Nanobody design against an HTH CENPB-type domain protein

The starting design is a nanobody of 117 residues, modelled against a helical surface of an HTH CENPB-type domain-containing protein from Glomeromycetes. Every structure and outcome here is computed, and nothing is measured.

Starting nanobody: QVQLVESGGGLVQPGGSLRLSCAASRSLFDFVMVGWYRQAPGKERESVASHFIDGFTKYADSVKGRFTISRDNAKNTVYLQMNSLKPEDTAVYYCTTADRRTRVLSWGQGTQVTVSS

Target: MSTNIISESKRIIPEIKTLLECMFHTGIANPRQKMSAQEMREELLLRESRGEINIDDIPKESTIANWITTFSRKWKQSMALRNIEEAEKE

Predicted complex (target, then binder):
């Protein structure tokens, strides 16, 4: 049973999370291609218009903005560890 | 567009190890993401491990500490080292790439991994 109270903010399903991660990492690799939450949502809507994803799975812009903030912290932590490991291999 | 050739699957006993390989027909730097997905019978396909162009890696919780994704840029090859295999790891494993420009996903044909108890 789905309730409006419990489902005020849907979890980002794994497929959409992968797309958001790809868009995020594109911006890390090339800062000129960095995308805002609005731009990320627009990309998801384009994919929906081509039948690649379901409109019901597209998060609100505010949800994407919060995700970007949280993921950026995780990314920084992970890259600090990776830089240590990469230096050890050289 | 891109050909992905997977190898290394097979039958293994619980606790065993396998190393999957995926040879790409293009430079791995053409992809923002390279990775592995799997699909068990009657289940939805799930991400297992991903390696992003900026070096970030991500693992499914169920495989953390047991599986390691790596890449050899000179050989355009992605690897998945699978240790401490369990019956629930039984699935078809797919090599996956996301195009750097379009982010369109490409998939290999899959390789069967069977862990018999």
């Amino acid at each position: 049973m789905s309730t409006n109270i419990i489902s005020e903010s849907k979890r980002i399903i794994p497929e959409i999370k992968t797309l958001l991660e790809c868009m995020f990492h594109t911006g890390i690799a090339n800062p000129r291609q960095k995308m805002s939450a609005q731009e990320m949502r627009e990309e998801l809507l384009l994919r929906e218009s081509r039948g690649e994803i379901n409109i019901d799975d597209i998060p609100k812009e505010s949800t994407i903005a919060n995700w970007i903030t949280t993921f950026s912290r995780k990314w920084k932590q992970s890259m600090a560890l990776r830089n240590i490991e990469e230096a050890e291999k050289e | 567009q891109v050909q992905l050739v997977e190898s290394g699957g097979g039958l293994v006993q619980p606790g065993g190890s396998l190393r999957l390989s995926c040879a790409a027909s293009r430079s791995l730097f053409d992809f923002v993401m390279v990775g592995w997905y799997r699909q068990a019978p009657g289940k939805e396909r799930e991400s297992v491990a991903s390696h992003f162009i900026d070096g970030f890696t991500k693992y499914a919780d169920s495989v953390k500490g047991r599986f390691t994704i790596s890449r050899d840029n000179a050989k355009n090859t992605v690897y998945l080292q699978m240790n401490s295999l369990k019956p629930e790891d039984t699935a078809v494993y797919y090599c996956t790439t996301a195009d750097r420009r379009t982010r369109v996903l490409s998939w290999g044909q899959g390789t069967q991994v069977t862990v018999s108890s």

Numbering is sequential along each chain, with no antibody scheme. In the binder's CDR2 loop, Phe52 lies against target Glu21, Cys22 and His25, while Asp54 hydrogen bonds to target His25 and Trp75. Binder Phe56 meets target His25, Phe71, Trp75, Ser78 and Met79, and binder Lys58 forms a salt bridge with target Glu21.

In CDR1, Val32 rests on target Cys22, His25 and Thr26. In CDR3, Thr102 makes a backbone hydrogen bond to target Arg47, and Arg103 leans on target Cys22 and Met23. Framework Tyr37 hydrogen bonds to target Thr18. Each round changes the parent sequence, meaning the best binder so far.

1. What is the predicted consequence of Phe52 to Arg with Phe56 to Tyr? Probably much weaker engagement. The parent's two rings flank target His25 and reach from Glu21 to Met79, but the variant cannot be placed reliably. Trading a nonpolar ring for charged arginine may be costly, although this round cannot separate the changes.

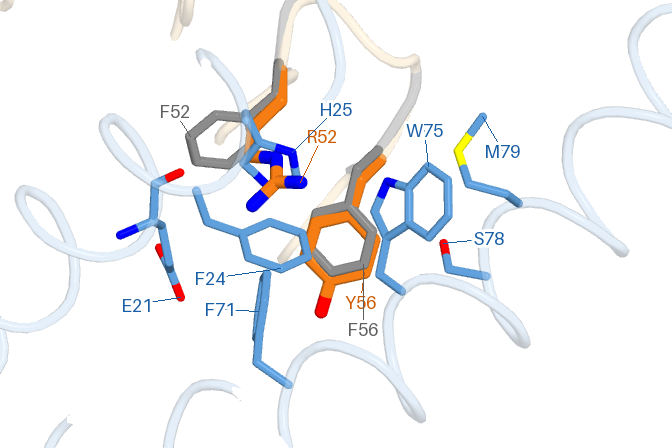
Phe52 to Arg and Phe56 to Tyr, overlaid on the parent's pose near target Glu21, His25, Phe71 and Trp75, with old side chains gray, new ones orange and target residues blue. Only one of the repeated predictions is pictured each time, with dashes for its possible hydrogen bonds; the discussion ignores those that don't recur across predictions.

2. Is predicted binding lower or higher after Asp54 to Ser? Lower. Aspartate hydrogen bonds to target His25 and Trp75 and touches Ile28, whereas the serine variant finds no dependable position. A shorter, neutral side chain probably cannot serve both hydrogen bond partners.

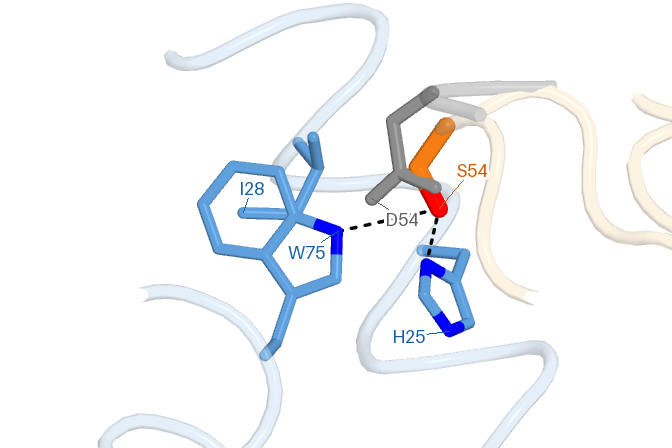
Asp54 to Ser beside target His25, Ile28 and Trp75.

3. What is the verdict on Arg100 to Leu: tighter, looser or the same? Tighter, by prediction, and the change is kept. Arginine only grazes target Thr26 and Ala29. Leucine settles against Thr26 and gains a backbone hydrogen bond to it, suggesting that a smaller, nonpolar side chain lets CDR3 sit closer.

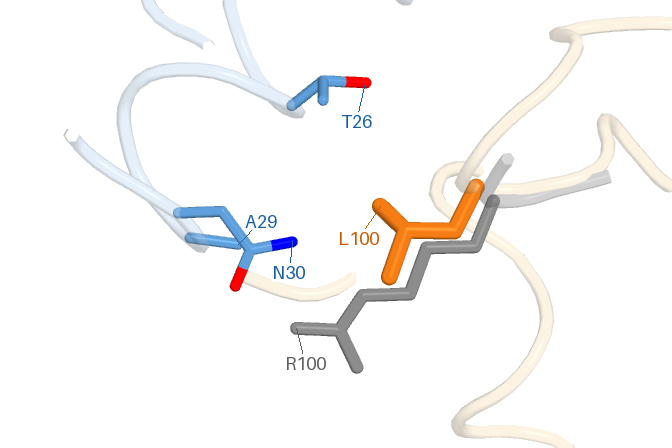
Arg100 to Leu beside target Thr26, Ala29 and Asn30.

4. Is the variant with Phe29 to Ser and Val32 to Ile expected to bind better than the parent sequence, worse or the same? Worse. Binder position 29 has no lasting target contact either way, and Ile32 touches target Cys22 and His25 as valine does. However, binder Leu100 loses its packing and hydrogen bond with target Thr26, so one or both changes may displace CDR3.

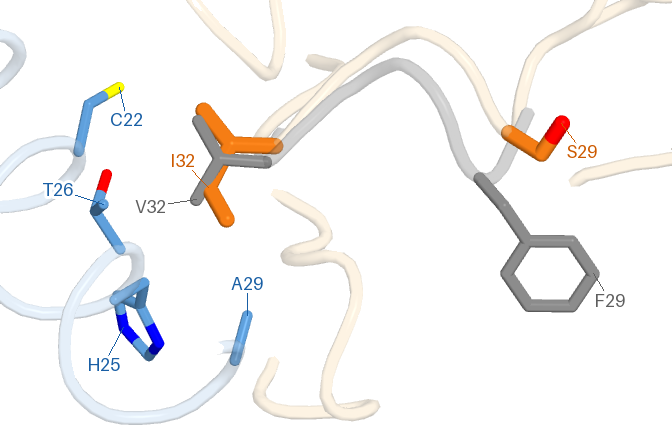
Phe29 to Ser and Val32 to Ile, with target Cys22, His25 and Thr26.

5. Would Val32 to Ile alone disrupt binding? Yes, predicted binding falls sharply. Valine fits against target Cys22 and His25, but with one more carbon no convincing complex emerges, which suggests a tight space. The contacts do not explain why the previous pair suffers less.

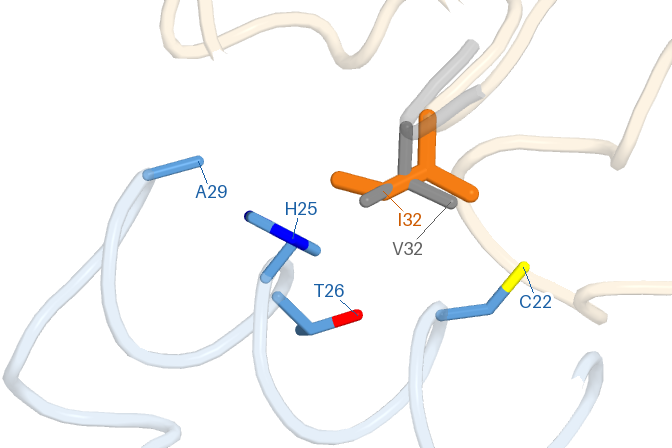
Val32 to Ile beside target Cys22, His25 and Thr26.

6. What does the prediction give for Asp54 to Tyr? Probably much weaker engagement. Aspartate's hydrogen bonds to target His25 and Trp75 give way to an uncertain arrangement. The ring is likely too bulky here, and its hydroxyl a poor substitute for a carboxylate.

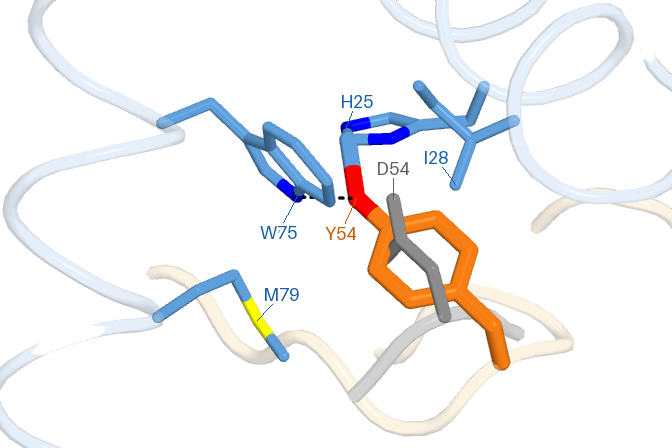
Asp54 to Tyr beside target His25, Ile28, Trp75 and Met79.

7. Is computed binding lower or higher after Gly55 to Phe? Far lower. Glycine just brushes target Arg82, and the variant has no trustworthy placement. The ring may crowd the interface, or the CDR2 turn may need backbone angles that glycine adopts most easily.

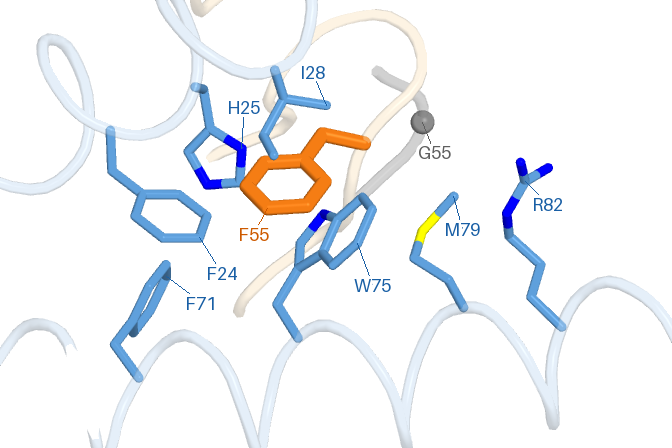
Gly55 to Phe, overlaid on the parent's pose near target His25, Trp75, Met79 and Arg82.

8. Does Thr102 to Val give tighter, looser or unchanged binding? Looser, in the model. The backbone hydrogen bond to target Arg47 fades to a glancing contact, and binder Leu100 loses its hydrogen bond to target Thr26. Since the two side chains have similar shapes, threonine's hydroxyl may help position the loop.

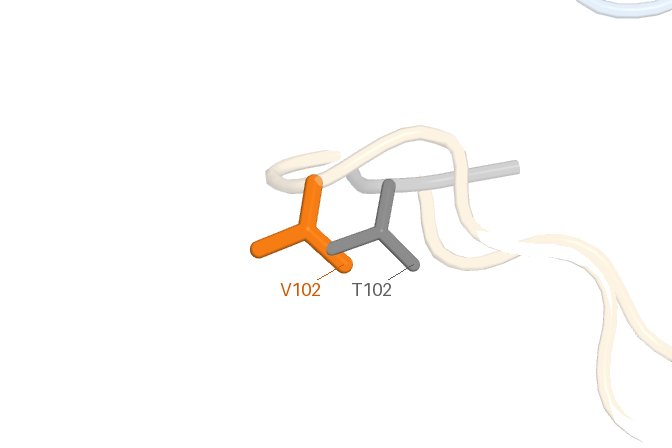
Thr102 to Val, with no target residue near enough to draw.

9. Is the Phe56 to Tyr variant predicted to bind better than the parent sequence, worse or the same? Better, and it becomes the parent. Both rings lie against target His25, Phe71, Trp75 and Ser78, so the contacts leave the gain unexplained, though a hydroxyl may suit the polar rim of this aromatic patch. The result points toward Arg52 as the trouble in round 1, albeit on a different parent.

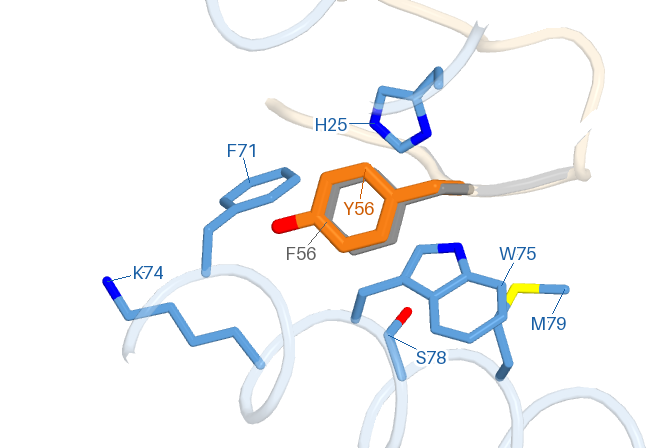
Phe56 to Tyr beside target His25, Phe71, Trp75 and Ser78.

10. Would Asp54 to Gln disrupt binding? Yes, severely, according to the prediction. The parent holds target His25 and Trp75 through aspartate, while the variant has no well-defined binding position. Glutamine can form hydrogen bonds, so its greater length or missing charge is the likely problem.

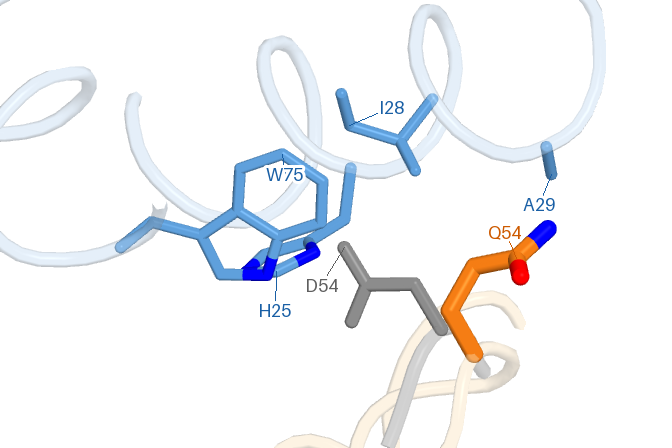
Asp54 to Gln beside target His25, Ile28 and Trp75.

11. What is the expected consequence of Leu100 to Phe? Probably weaker engagement. Phenylalanine still rests on target Thr26, but the backbone hydrogen bond disappears. The larger ring may hold the loop away from the helix.

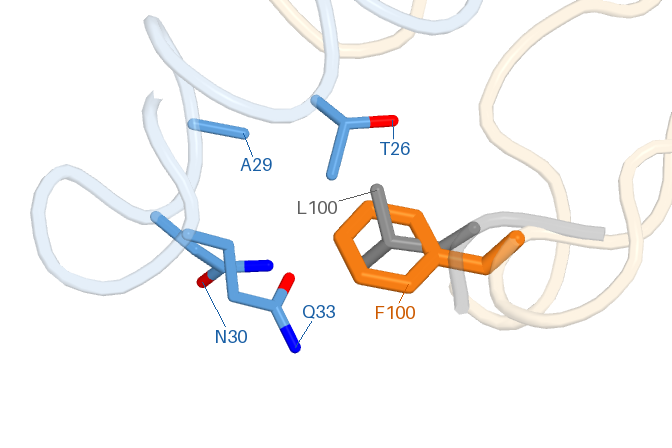
Leu100 to Phe beside target Thr26, Ala29, Asn30 and Gln33.

12. With binder Tyr56 in place, is predicted binding lower or higher after Asp54 to Tyr? Far lower. As in round 6, replacing the partner of target His25 and Trp75 leaves no credible complex. The nearby change does not appear to make this position more tolerant.

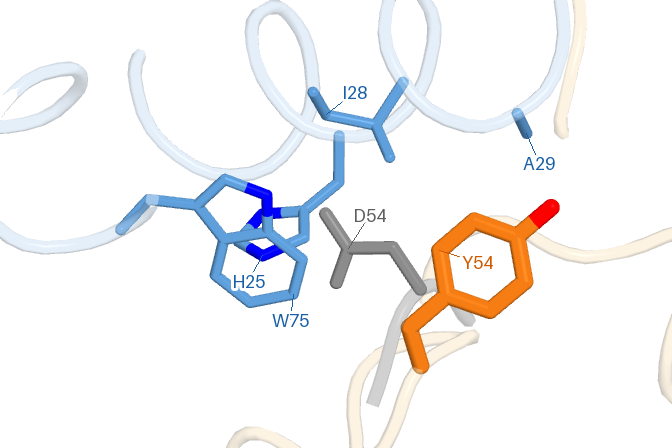
Asp54 to Tyr beside target His25, Ile28, Ala29 and Trp75.

13. What is the verdict on Phe52 to Asp with Asp54 to Ser: tighter, looser or the same? Much looser, as modelled. The pair removes both the ring covering target Glu21, Cys22 and His25 and the carboxylate linking His25 and Trp75, and the binder's placement becomes unreliable. The new Asp52 might also repel target Glu21, but its share of the loss is unknown.

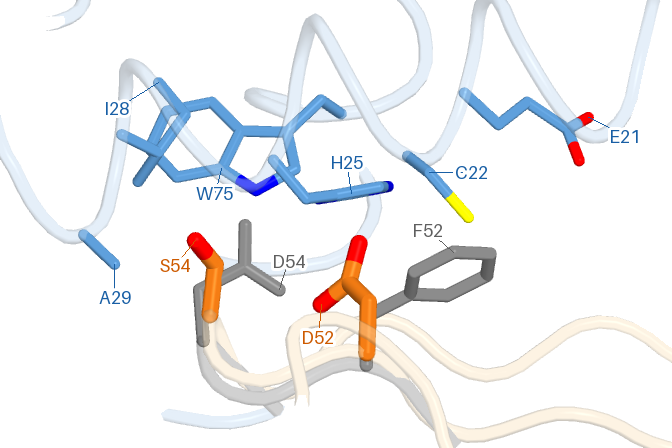
Phe52 to Asp and Asp54 to Ser, overlaid on the parent's pose near target Glu21, Cys22, His25 and Trp75.

14. Is the Met33 to Ile variant expected to bind better, worse or the same? Much worse. Methionine touches target Cys22 in the parent sequence, and the variant cannot be located with confidence. Isoleucine branches near the backbone and may not fit where flexible methionine does.

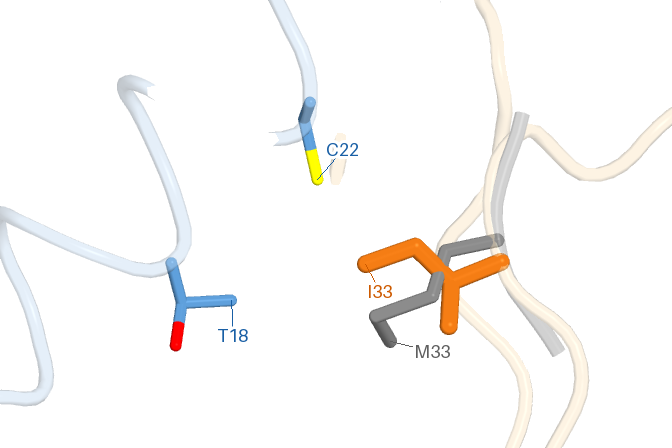
Met33 to Ile beside target Thr18 and Cys22.

15. Would Asp54 to Ser disrupt binding in the current parent sequence? Yes, the predicted loss is large. Serine keeps the hydrogen bond to target His25 and the packing with His25 and Ile28, but drops the bond to Trp75. This supports the idea that aspartate matters because it bridges two helices.

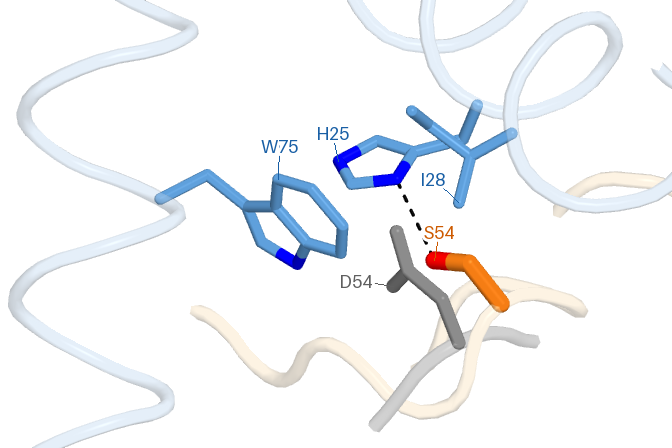
Asp54 to Ser with target His25, Ile28 and Trp75.

16. What is predicted for Thr57 to Ile with Val104 to Arg? Probably stronger engagement, and both changes are kept. Binder position 57 has no persistent target contact before or after, and position 104 only skims target Arg47 in either form. Binder Met33 even loses its contact with target Cys22. The contacts do not account for the gain, and neither change can be credited alone.

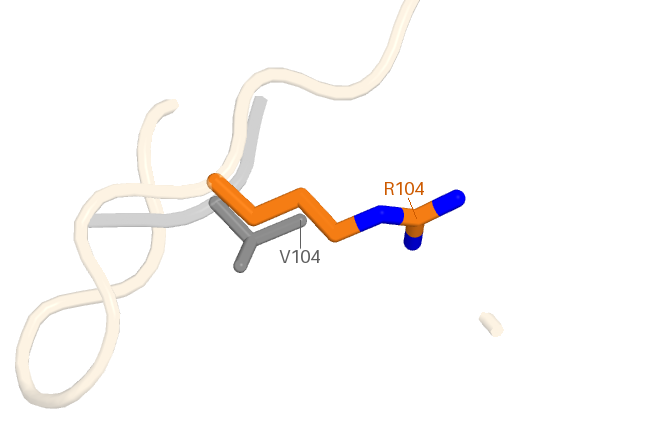
Val104 to Arg, with no target residue near enough to draw.

17. Do Val32 to Thr and His51 to Tyr give tighter, looser or unchanged binding? Much looser, by prediction. Threonine gains hydrogen bonds to target Thr26 and the Cys22 backbone and still touches Cys22, but loses valine's packing against His25 and Thr26. Binder position 51 makes no steady target contact in either form. Burying a hydroxyl may cost more than its bonds return, or Tyr51 may disturb CDR2.

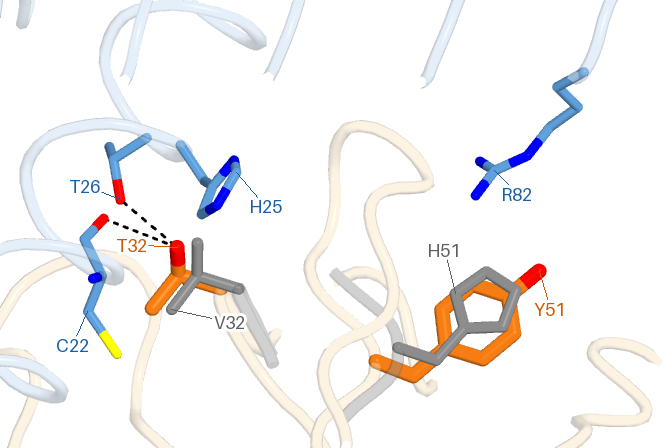
Val32 to Thr and His51 to Tyr, with target Cys22, His25, Thr26 and Arg82.

The best design comes from round 16 and carries Phe56 to Tyr, Thr57 to Ile, Arg100 to Leu and Val104 to Arg. It is predicted to bind far better than the start, with moderate confidence in the modelled interface.

Final nanobody: QVQLVESGGGLVQPGGSLRLSCAASRSLFDFVMVGWYRQAPGKERESVASHFIDGYIKYADSVKGRFTISRDNAKNTVYLQMNSLKPEDTAVYYCTTADLRTRRLSWGQGTQVTVSS

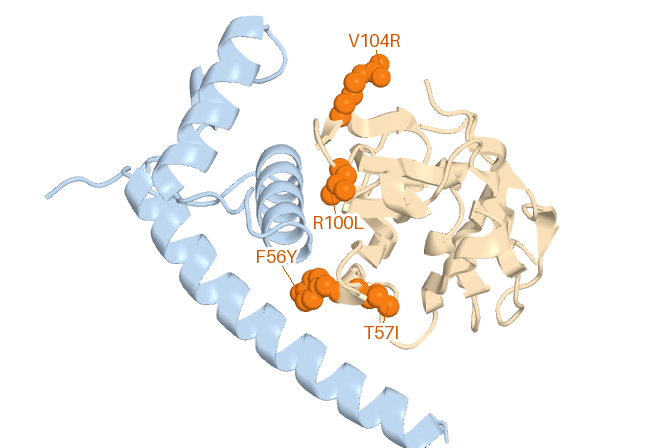
The final complex, with the target pale blue, the binder pale orange and side chains that differ from the start as orange spheres.

The predictions favor a binder that surrounds target His25 and reaches across to Trp75. In CDR2, that means a short carboxylate at 54, aromatic rings at 52 and 56, with tyrosine preferred at 56, and glycine at 55, whose backbone hydrogen bonds to target Arg82 in the final model. Along target Cys22 and Thr26, they favor compact, nonpolar Val32, flexible Met33 and medium-sized Leu100 on the binder, with Thr102 maintaining the backbone bond to target Arg47. Binder Lys58 and Arg103 also contact the target, but their alternatives are untested.

The predictions argue against replacing binder Asp54, adding bulk at 32 or 55, or putting isoleucine at 33, phenylalanine at 100 or valine at 102. Charge at 52 and polarity at 32 also look unfavorable, though that evidence comes only from paired changes.